Fitting a nanobody to an oily patch on a TfoX domain

An oily protein surface bordered by positive charges poses a double problem: a binder must fit closely enough to displace water from the nonpolar side chains while accommodating the lysines and arginines beside them. Such was the site on this TfoX domain-containing protein from Candidatus Jorgensenbacteria. All structures and binding effects described here were computed, and none was measured.

Target sequence: MLKRDKSFHDYVLYDLLGGIDGVVSRPMFSGWGIYKNGKIFAFIIDSDLYFKGNKETSRVFEEKGGKQFDYVKKSHPEPVKLPYWSVPEEILEDREVFTEWVSLATKN

Starting nanobody: QVQLQESGGGLVQAGGSLRLSCAASGNTYSLFALGWYRQAPGKEREFVAAIAIDGITEYADSVKGRFTISRDNAKNTVYLQMNSLKPEDTAVYYCASIFLDYWGQGTQVTVSS

Numbering runs sequentially along each chain and follows no antibody scheme. The target offered M28, F29, Y71, V80, L82 and P83 on loops, and F43, Y84, R26, K39 and K52 on strands. The binder's CDR1 lay against the target's Y71, V80, L82 and P83, CDR2 gathered mainly around the target's F29, and CDR3 reached M28, F43 and Y84. Each candidate carried mutations in the binder and was compared with its parent, the best design up to that point.

Y29H+A33V was predicted to impair binding. In CDR1, the binder's Y29 had rested on the target's L82 and P83, whereas the smaller, more polar histidine found no stable partner. Valine at 33 still touched the target's F29, but the binder's A50 no longer did, and its T28 and D54 also lost packing. Either mutation could have loosened the fit.

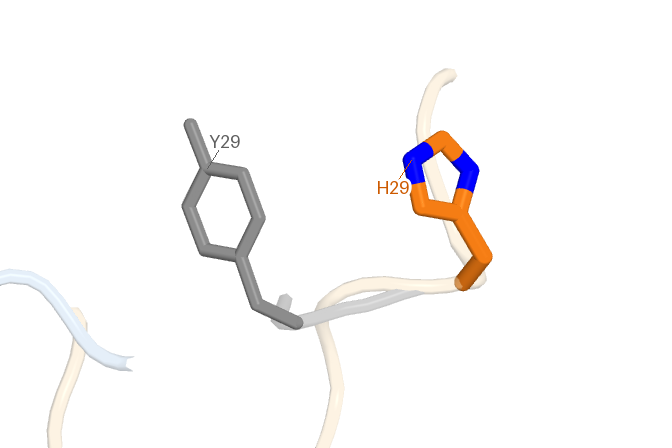
Y29H, with the parent laid onto the new pose and no target residue near enough to draw; in the close-ups, old side chains are gray, new ones orange and target residues blue. Each close-up shows one of several predicted models, with close polar atoms joined by dashes; the description keeps to bonds found in a majority of the models.

T28I+L100A was expected to reduce affinity sharply. The binder's T28 in CDR1 had touched the target's V80, and its L100 in CDR3 had covered P83. The candidate could not be placed reliably, so its contacts were unknown. Trimming leucine to alanine may have uncovered the proline ring, though the larger residue at 28 could also have contributed.

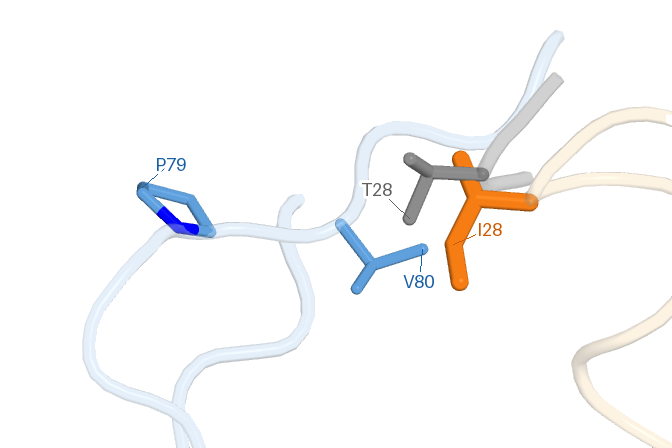
T28I beside the target's P79 and V80.

For E58F+D101Q, predicted affinity was much lower. The binder's E58 in CDR2 had formed a salt bridge with the target's R4 and leaned on F29, while D101 in CDR3 only grazed the target's K39 and K52. No dependable pose emerged. Both mutations removed a negative charge near positive ones, a plausible cost.

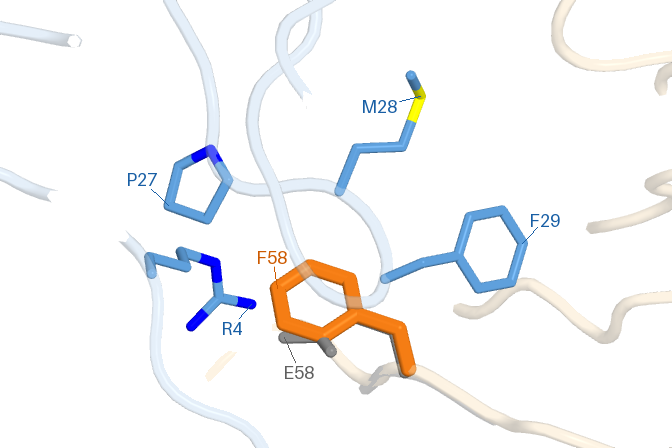
E58F with the target's R4, P27, M28 and F29.

D54E+I98L left predicted binding essentially unchanged. In CDR2, the longer glutamate still lay against the target's Y71 but lost aspartate's hydrogen bond to it. In CDR3, leucine kept the contact with the target's M28 and added F29, while the binder's F99 lost F29 and its T28 lost V80. Gains and losses may have cancelled, and the parent was kept.

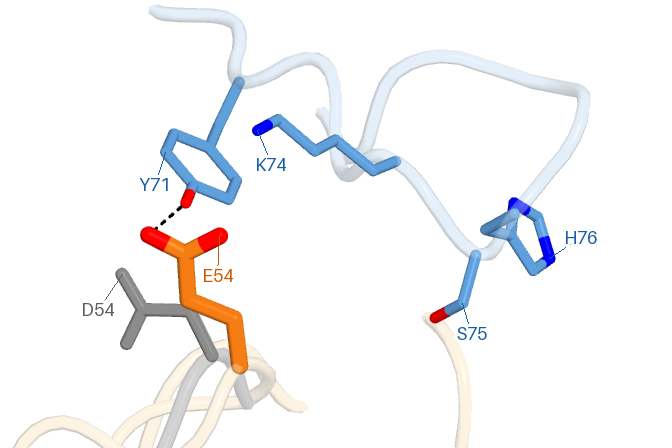
D54E with the target's Y71, K74, S75 and H76.

F32W+F99S scored far below the parent. The binder's F99 in CDR3 had nestled among the target's M28, F29, F43, L82 and Y84, with a backbone hydrogen bond to Y84. Its F32 in CDR1 had covered Y71, V80 and L82. The candidate had no trustworthy pose. Serine would leave the oily hollow largely empty, and tryptophan may have been too bulky at 32.

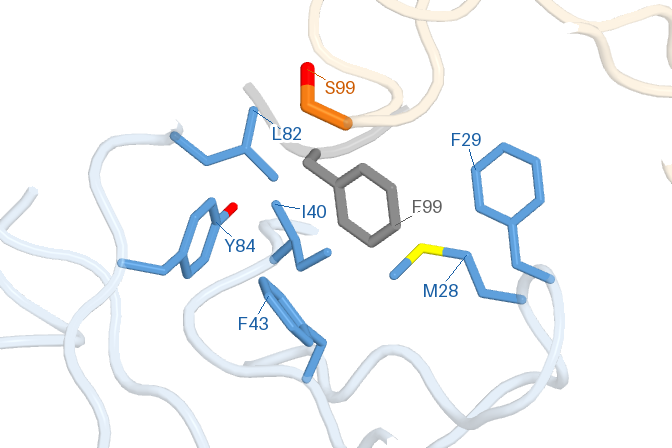
F99S amid the target's M28, F29, F43, L82 and Y84.

E58N+D101G was predicted to bind worse. Its placement was uncertain, but neutral asparagine could not reproduce the binder's salt bridge to the target's R4, and glycine left no side chain to face the target's K39 and K52. Lost charge was again a possible cause.

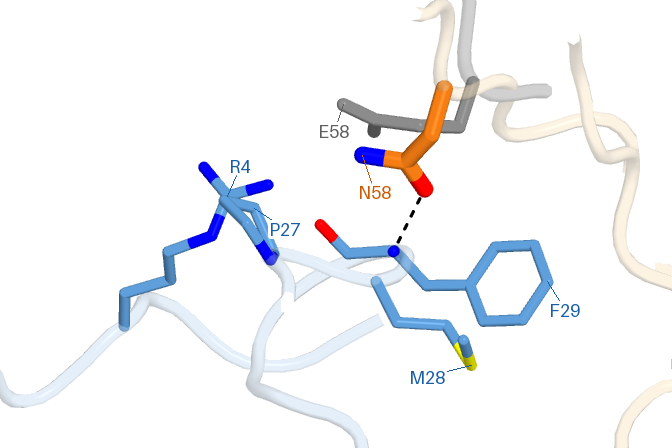
E58N near the target's R4, P27, M28 and F29.

T28F+A50L was predicted to impair binding severely. The binder's T28 had touched the target's V80, and its A50 in CDR2 had sat against F29. Both replacements were larger and oilier, and no convincing complex resulted. Extra nonpolar surface helps only where there is room, and an alanine already touching a ring may have had little to spare.

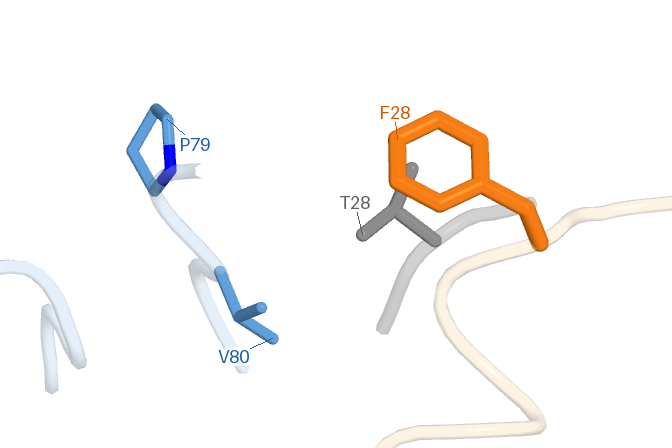
T28F laid onto the parent's pose, beside the target's P79 and V80.

E58D+I98V was expected to enhance affinity, and it became the parent. The binder's shorter D58 paired with the target's R26 in place of R4, kept its packing on F29 and gained a hydrogen bond to that residue's backbone. V98 still touched the target's M28. Elsewhere, the binder's D101 gained a salt bridge to the target's K52, while its T28 left V80. The new polar contacts offered a likely explanation, although neither mutation was tested alone.

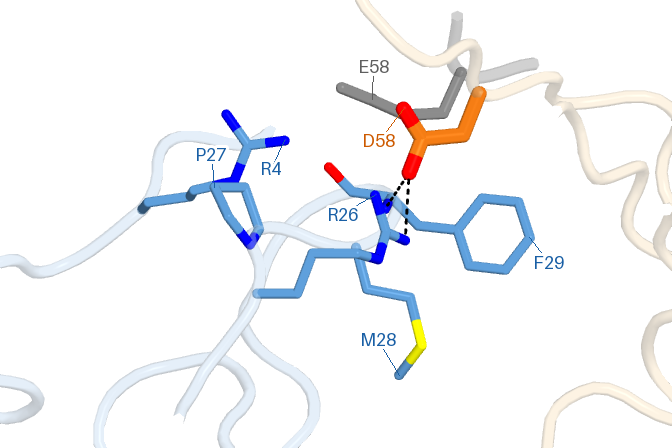
E58D with the target's R4, R26, P27, M28 and F29.

A52V+F99T was predicted to bind much worse than this new parent. The binder's A52 in CDR2 had touched the target's F29, and F99 had filled the hollow between M28, F43 and their neighbours. The new arrangement could not be established. Threonine, short and partly polar, seemed a poor substitute for a ring, though valine's share was unknown.

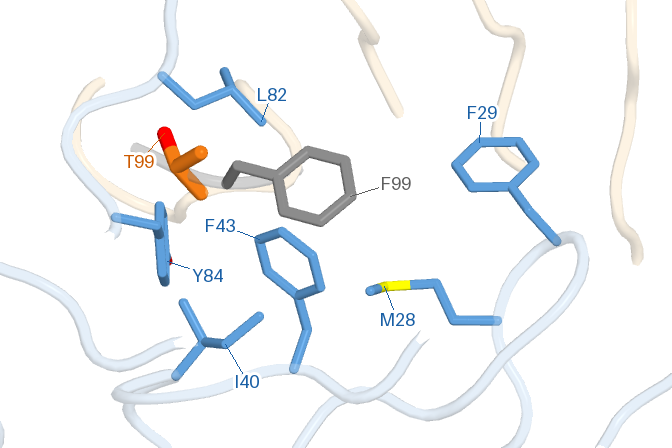
F99T laid onto the parent's pose, among the target's M28, F29, F43, L82 and Y84.

With D58G+F99V, predicted affinity was far lower, and no reliable pose was found. Glycine removed the binder's acid facing the target's R26. Valine kept position 99 nonpolar but could hardly reach as far as phenylalanine toward the target's F43 and Y84. Either loss could have mattered.

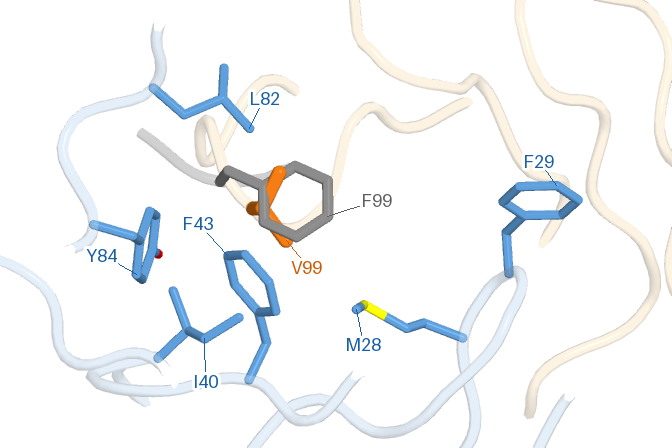
F99V surrounded by the target's M28, F29, F43, L82 and Y84.

F99I+D101Q also scored far below the parent. There, the binder's D101 had formed salt bridges with the target's K39 and K52, which neutral glutamine could not do. Isoleucine offered the hollow a branched chain in place of a flat ring. With the candidate's pose unsettled, the effects of shape and charge could not be separated.

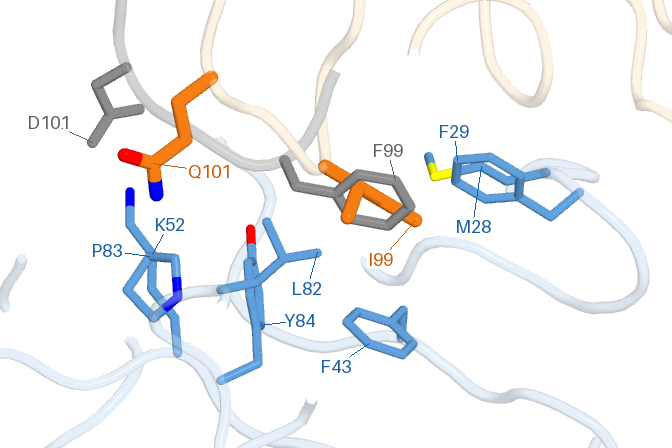
F99I+D101Q with the target's M28, F29, F43, K52, L82 and Y84.

Y29S+V98I was predicted to bind about as well as the parent, which was retained. The binder's Y29, which in this parent lay on the target's H76, became a serine that merely brushed V80. Isoleucine touched the target's M28 just as valine had. The tyrosine therefore seemed dispensable here, and the harmless return to I98 suggested that D58 had driven the earlier gain.

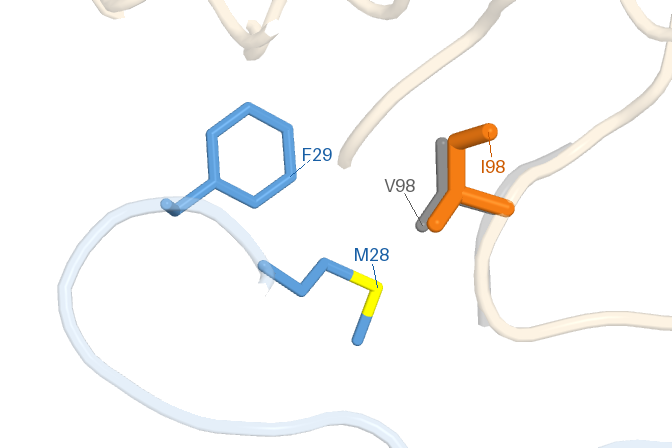
V98I next to the target's M28 and F29.

Y29S+D58K was expected to reduce affinity greatly. The candidate lacked a credible pose. Since serine at the binder's position 29 had just been tolerated, suspicion fell on D58K. It put a positive charge where aspartate had paired with the target's R26 and hydrogen-bonded to the backbone of F29.

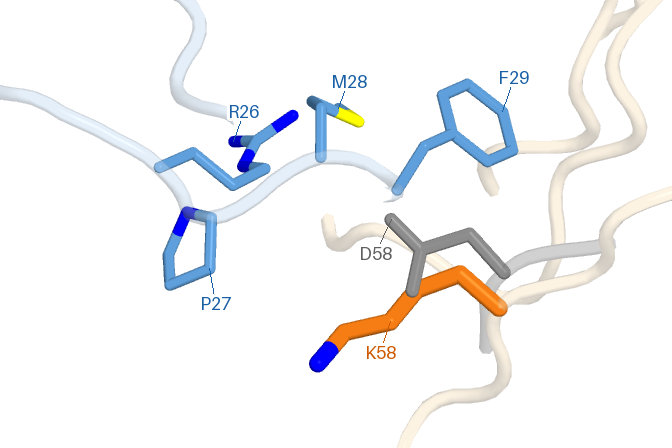
D58K with the target's R26, P27, M28 and F29.

For D58K+D101G, predicted affinity was again much lower. The binder gave up the acids that had paired with the target's R26, K39 and K52, and added a lysine likely to be repelled by that surface. No placement was dependable, so the electrostatic explanation remained an inference.

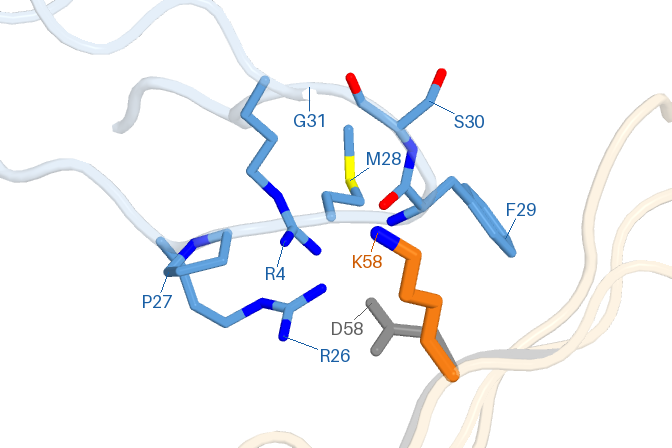
D58K laid onto the parent's pose, near the target's R4, R26, M28 and F29.

A52K+F99Y was predicted to improve binding greatly and took over as parent. The binder's Y99 kept all of phenylalanine's partners, including the backbone hydrogen bond to the target's Y84. The binder's new K52 lay against the target's F29, as alanine had; lysine's long hydrocarbon stem can cover a ring while its charge stays in water. The binder's T28 and Y29 regained the target's V80 and P83, but the salt bridges from D58 to the target's R26 and from D101 to the target's K52 disappeared. These contacts did not explain so large a gain, and neither mutation could be credited alone.

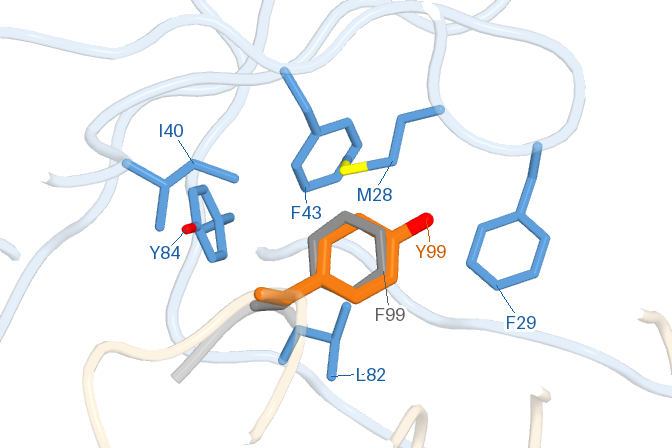
F99Y among the target's M28, F29, F43, L82 and Y84.

D54K+I56M was predicted to bind far worse than that parent. The binder's D54 had hydrogen-bonded to the target's Y71 and lain against both Y71 and K73, whereas lysine kept only the packing on Y71. Nearby in CDR2, methionine settled on the target's F29, which I56 had only skimmed. Glutamate at 54 had lost the same hydrogen bond without evident harm, so a positive charge near the target's K73 was a likelier problem, though methionine was not cleared.

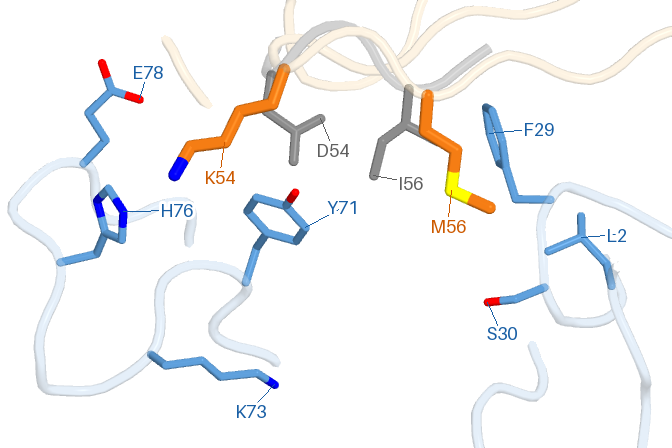
D54K+I56M with the target's F29, S30, Y71, K73 and H76.

A50K+D101N scored well below the parent, by a large margin. The binder's A50 had touched the target's F29, and D101 had rested against K39. The candidate could not be positioned with confidence. Lysine, like leucine before it, may have crowded position 50, while asparagine removed a negative charge beside a target lysine.

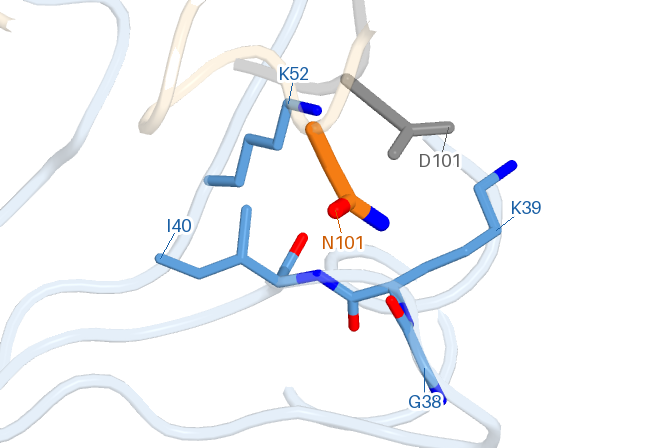
D101N laid onto the parent's pose, near the target's K39, I40 and K52.

I51P+I53T was expected to reduce affinity steeply. In the parent's CDR2, I51 had scarcely reached the target's F29 and I53 had no lasting partner, so lost contacts hardly explained the result. No firm pose emerged. Proline restricts the backbone and lacks an amide hydrogen, so it may have distorted the strand supporting the binder's neighbouring contact residues.

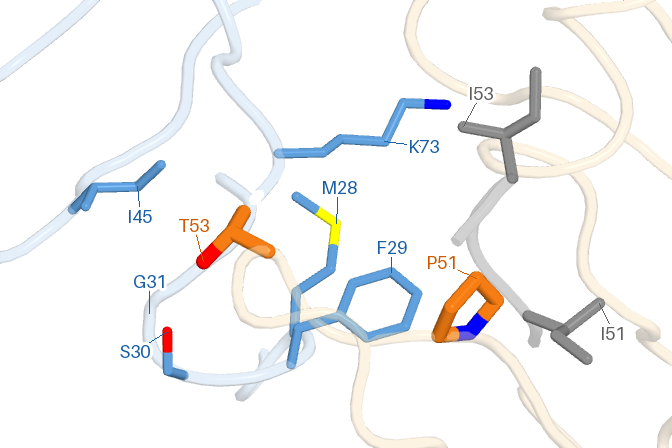
I51P+I53T laid onto the parent's pose, with the target's M28, F29, S30 and K73.

D58E+Y99I was predicted to impair binding heavily. The pose shifted. The binder's E58 still touched the target's F29, but its hydrogen bonding moved from that residue's backbone to S30. I99 kept tyrosine's partners except the target's L82. CDR1 lost the target's V80 and P83, instead meeting H76 and forming backbone hydrogen bonds to Y71 and K73. The added hydrogen bonds apparently did not compensate for the lost nonpolar fit.

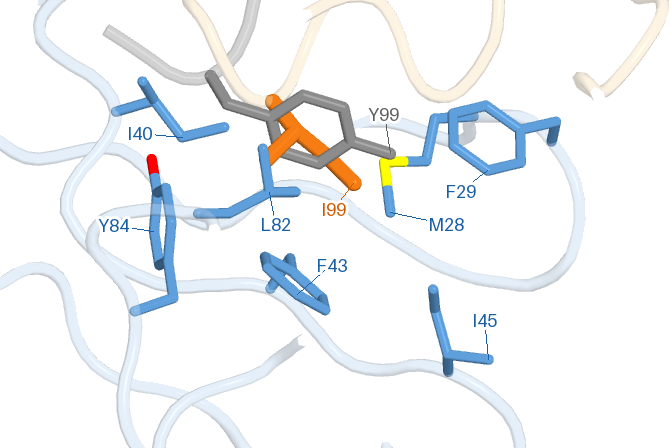
Y99I with the target's M28, F29, F43, L82 and Y84.

The best design overall was the parent carrying A52K+E58D+I98V+F99Y. It was predicted to bind far better than the starting nanobody, although its modelled interface was only moderately certain.

Final nanobody: QVQLQESGGGLVQAGGSLRLSCAASGNTYSLFALGWYRQAPGKEREFVAAIKIDGITDYADSVKGRFTISRDNAKNTVYLQMNSLKPEDTAVYYCASVYLDYWGQGTQVTVSS

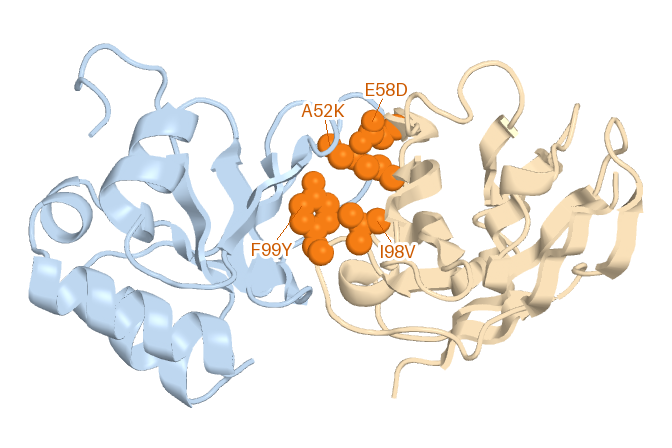
The final complex, with the target in pale blue, the binder in pale orange and the side chains that differ from the start as orange spheres.

Because mutations always came in pairs, the lessons about single positions remained inferences. The predictions favored an aromatic ring at binder position 99, tyrosine in the best design, set among the target's M28, F29, F43, L82 and Y84. Every candidate with a smaller, nonaromatic residue there fared much worse. Around it, the best design kept F32 on the target's Y71, V80 and L82, L100 on P83, and A33, A50 and the binder's K52 against the target's F29. Position 98 accepted valine, isoleucine or leucine beside the target's M28, and binder position 29 tolerated serine.

At the rim, the predictions favored acids in the binder: aspartate at 58 by the backbone of the target's F29, aspartate or glutamate at 54 near Y71 and K73, and aspartate at 101 near K39, even though the best design did not keep the salt bridges. They argued against lysine at 54 or 58, removing the charge at 58 or 101, enlarging A50, placing proline at 51 and, above all, giving up the ring at 99.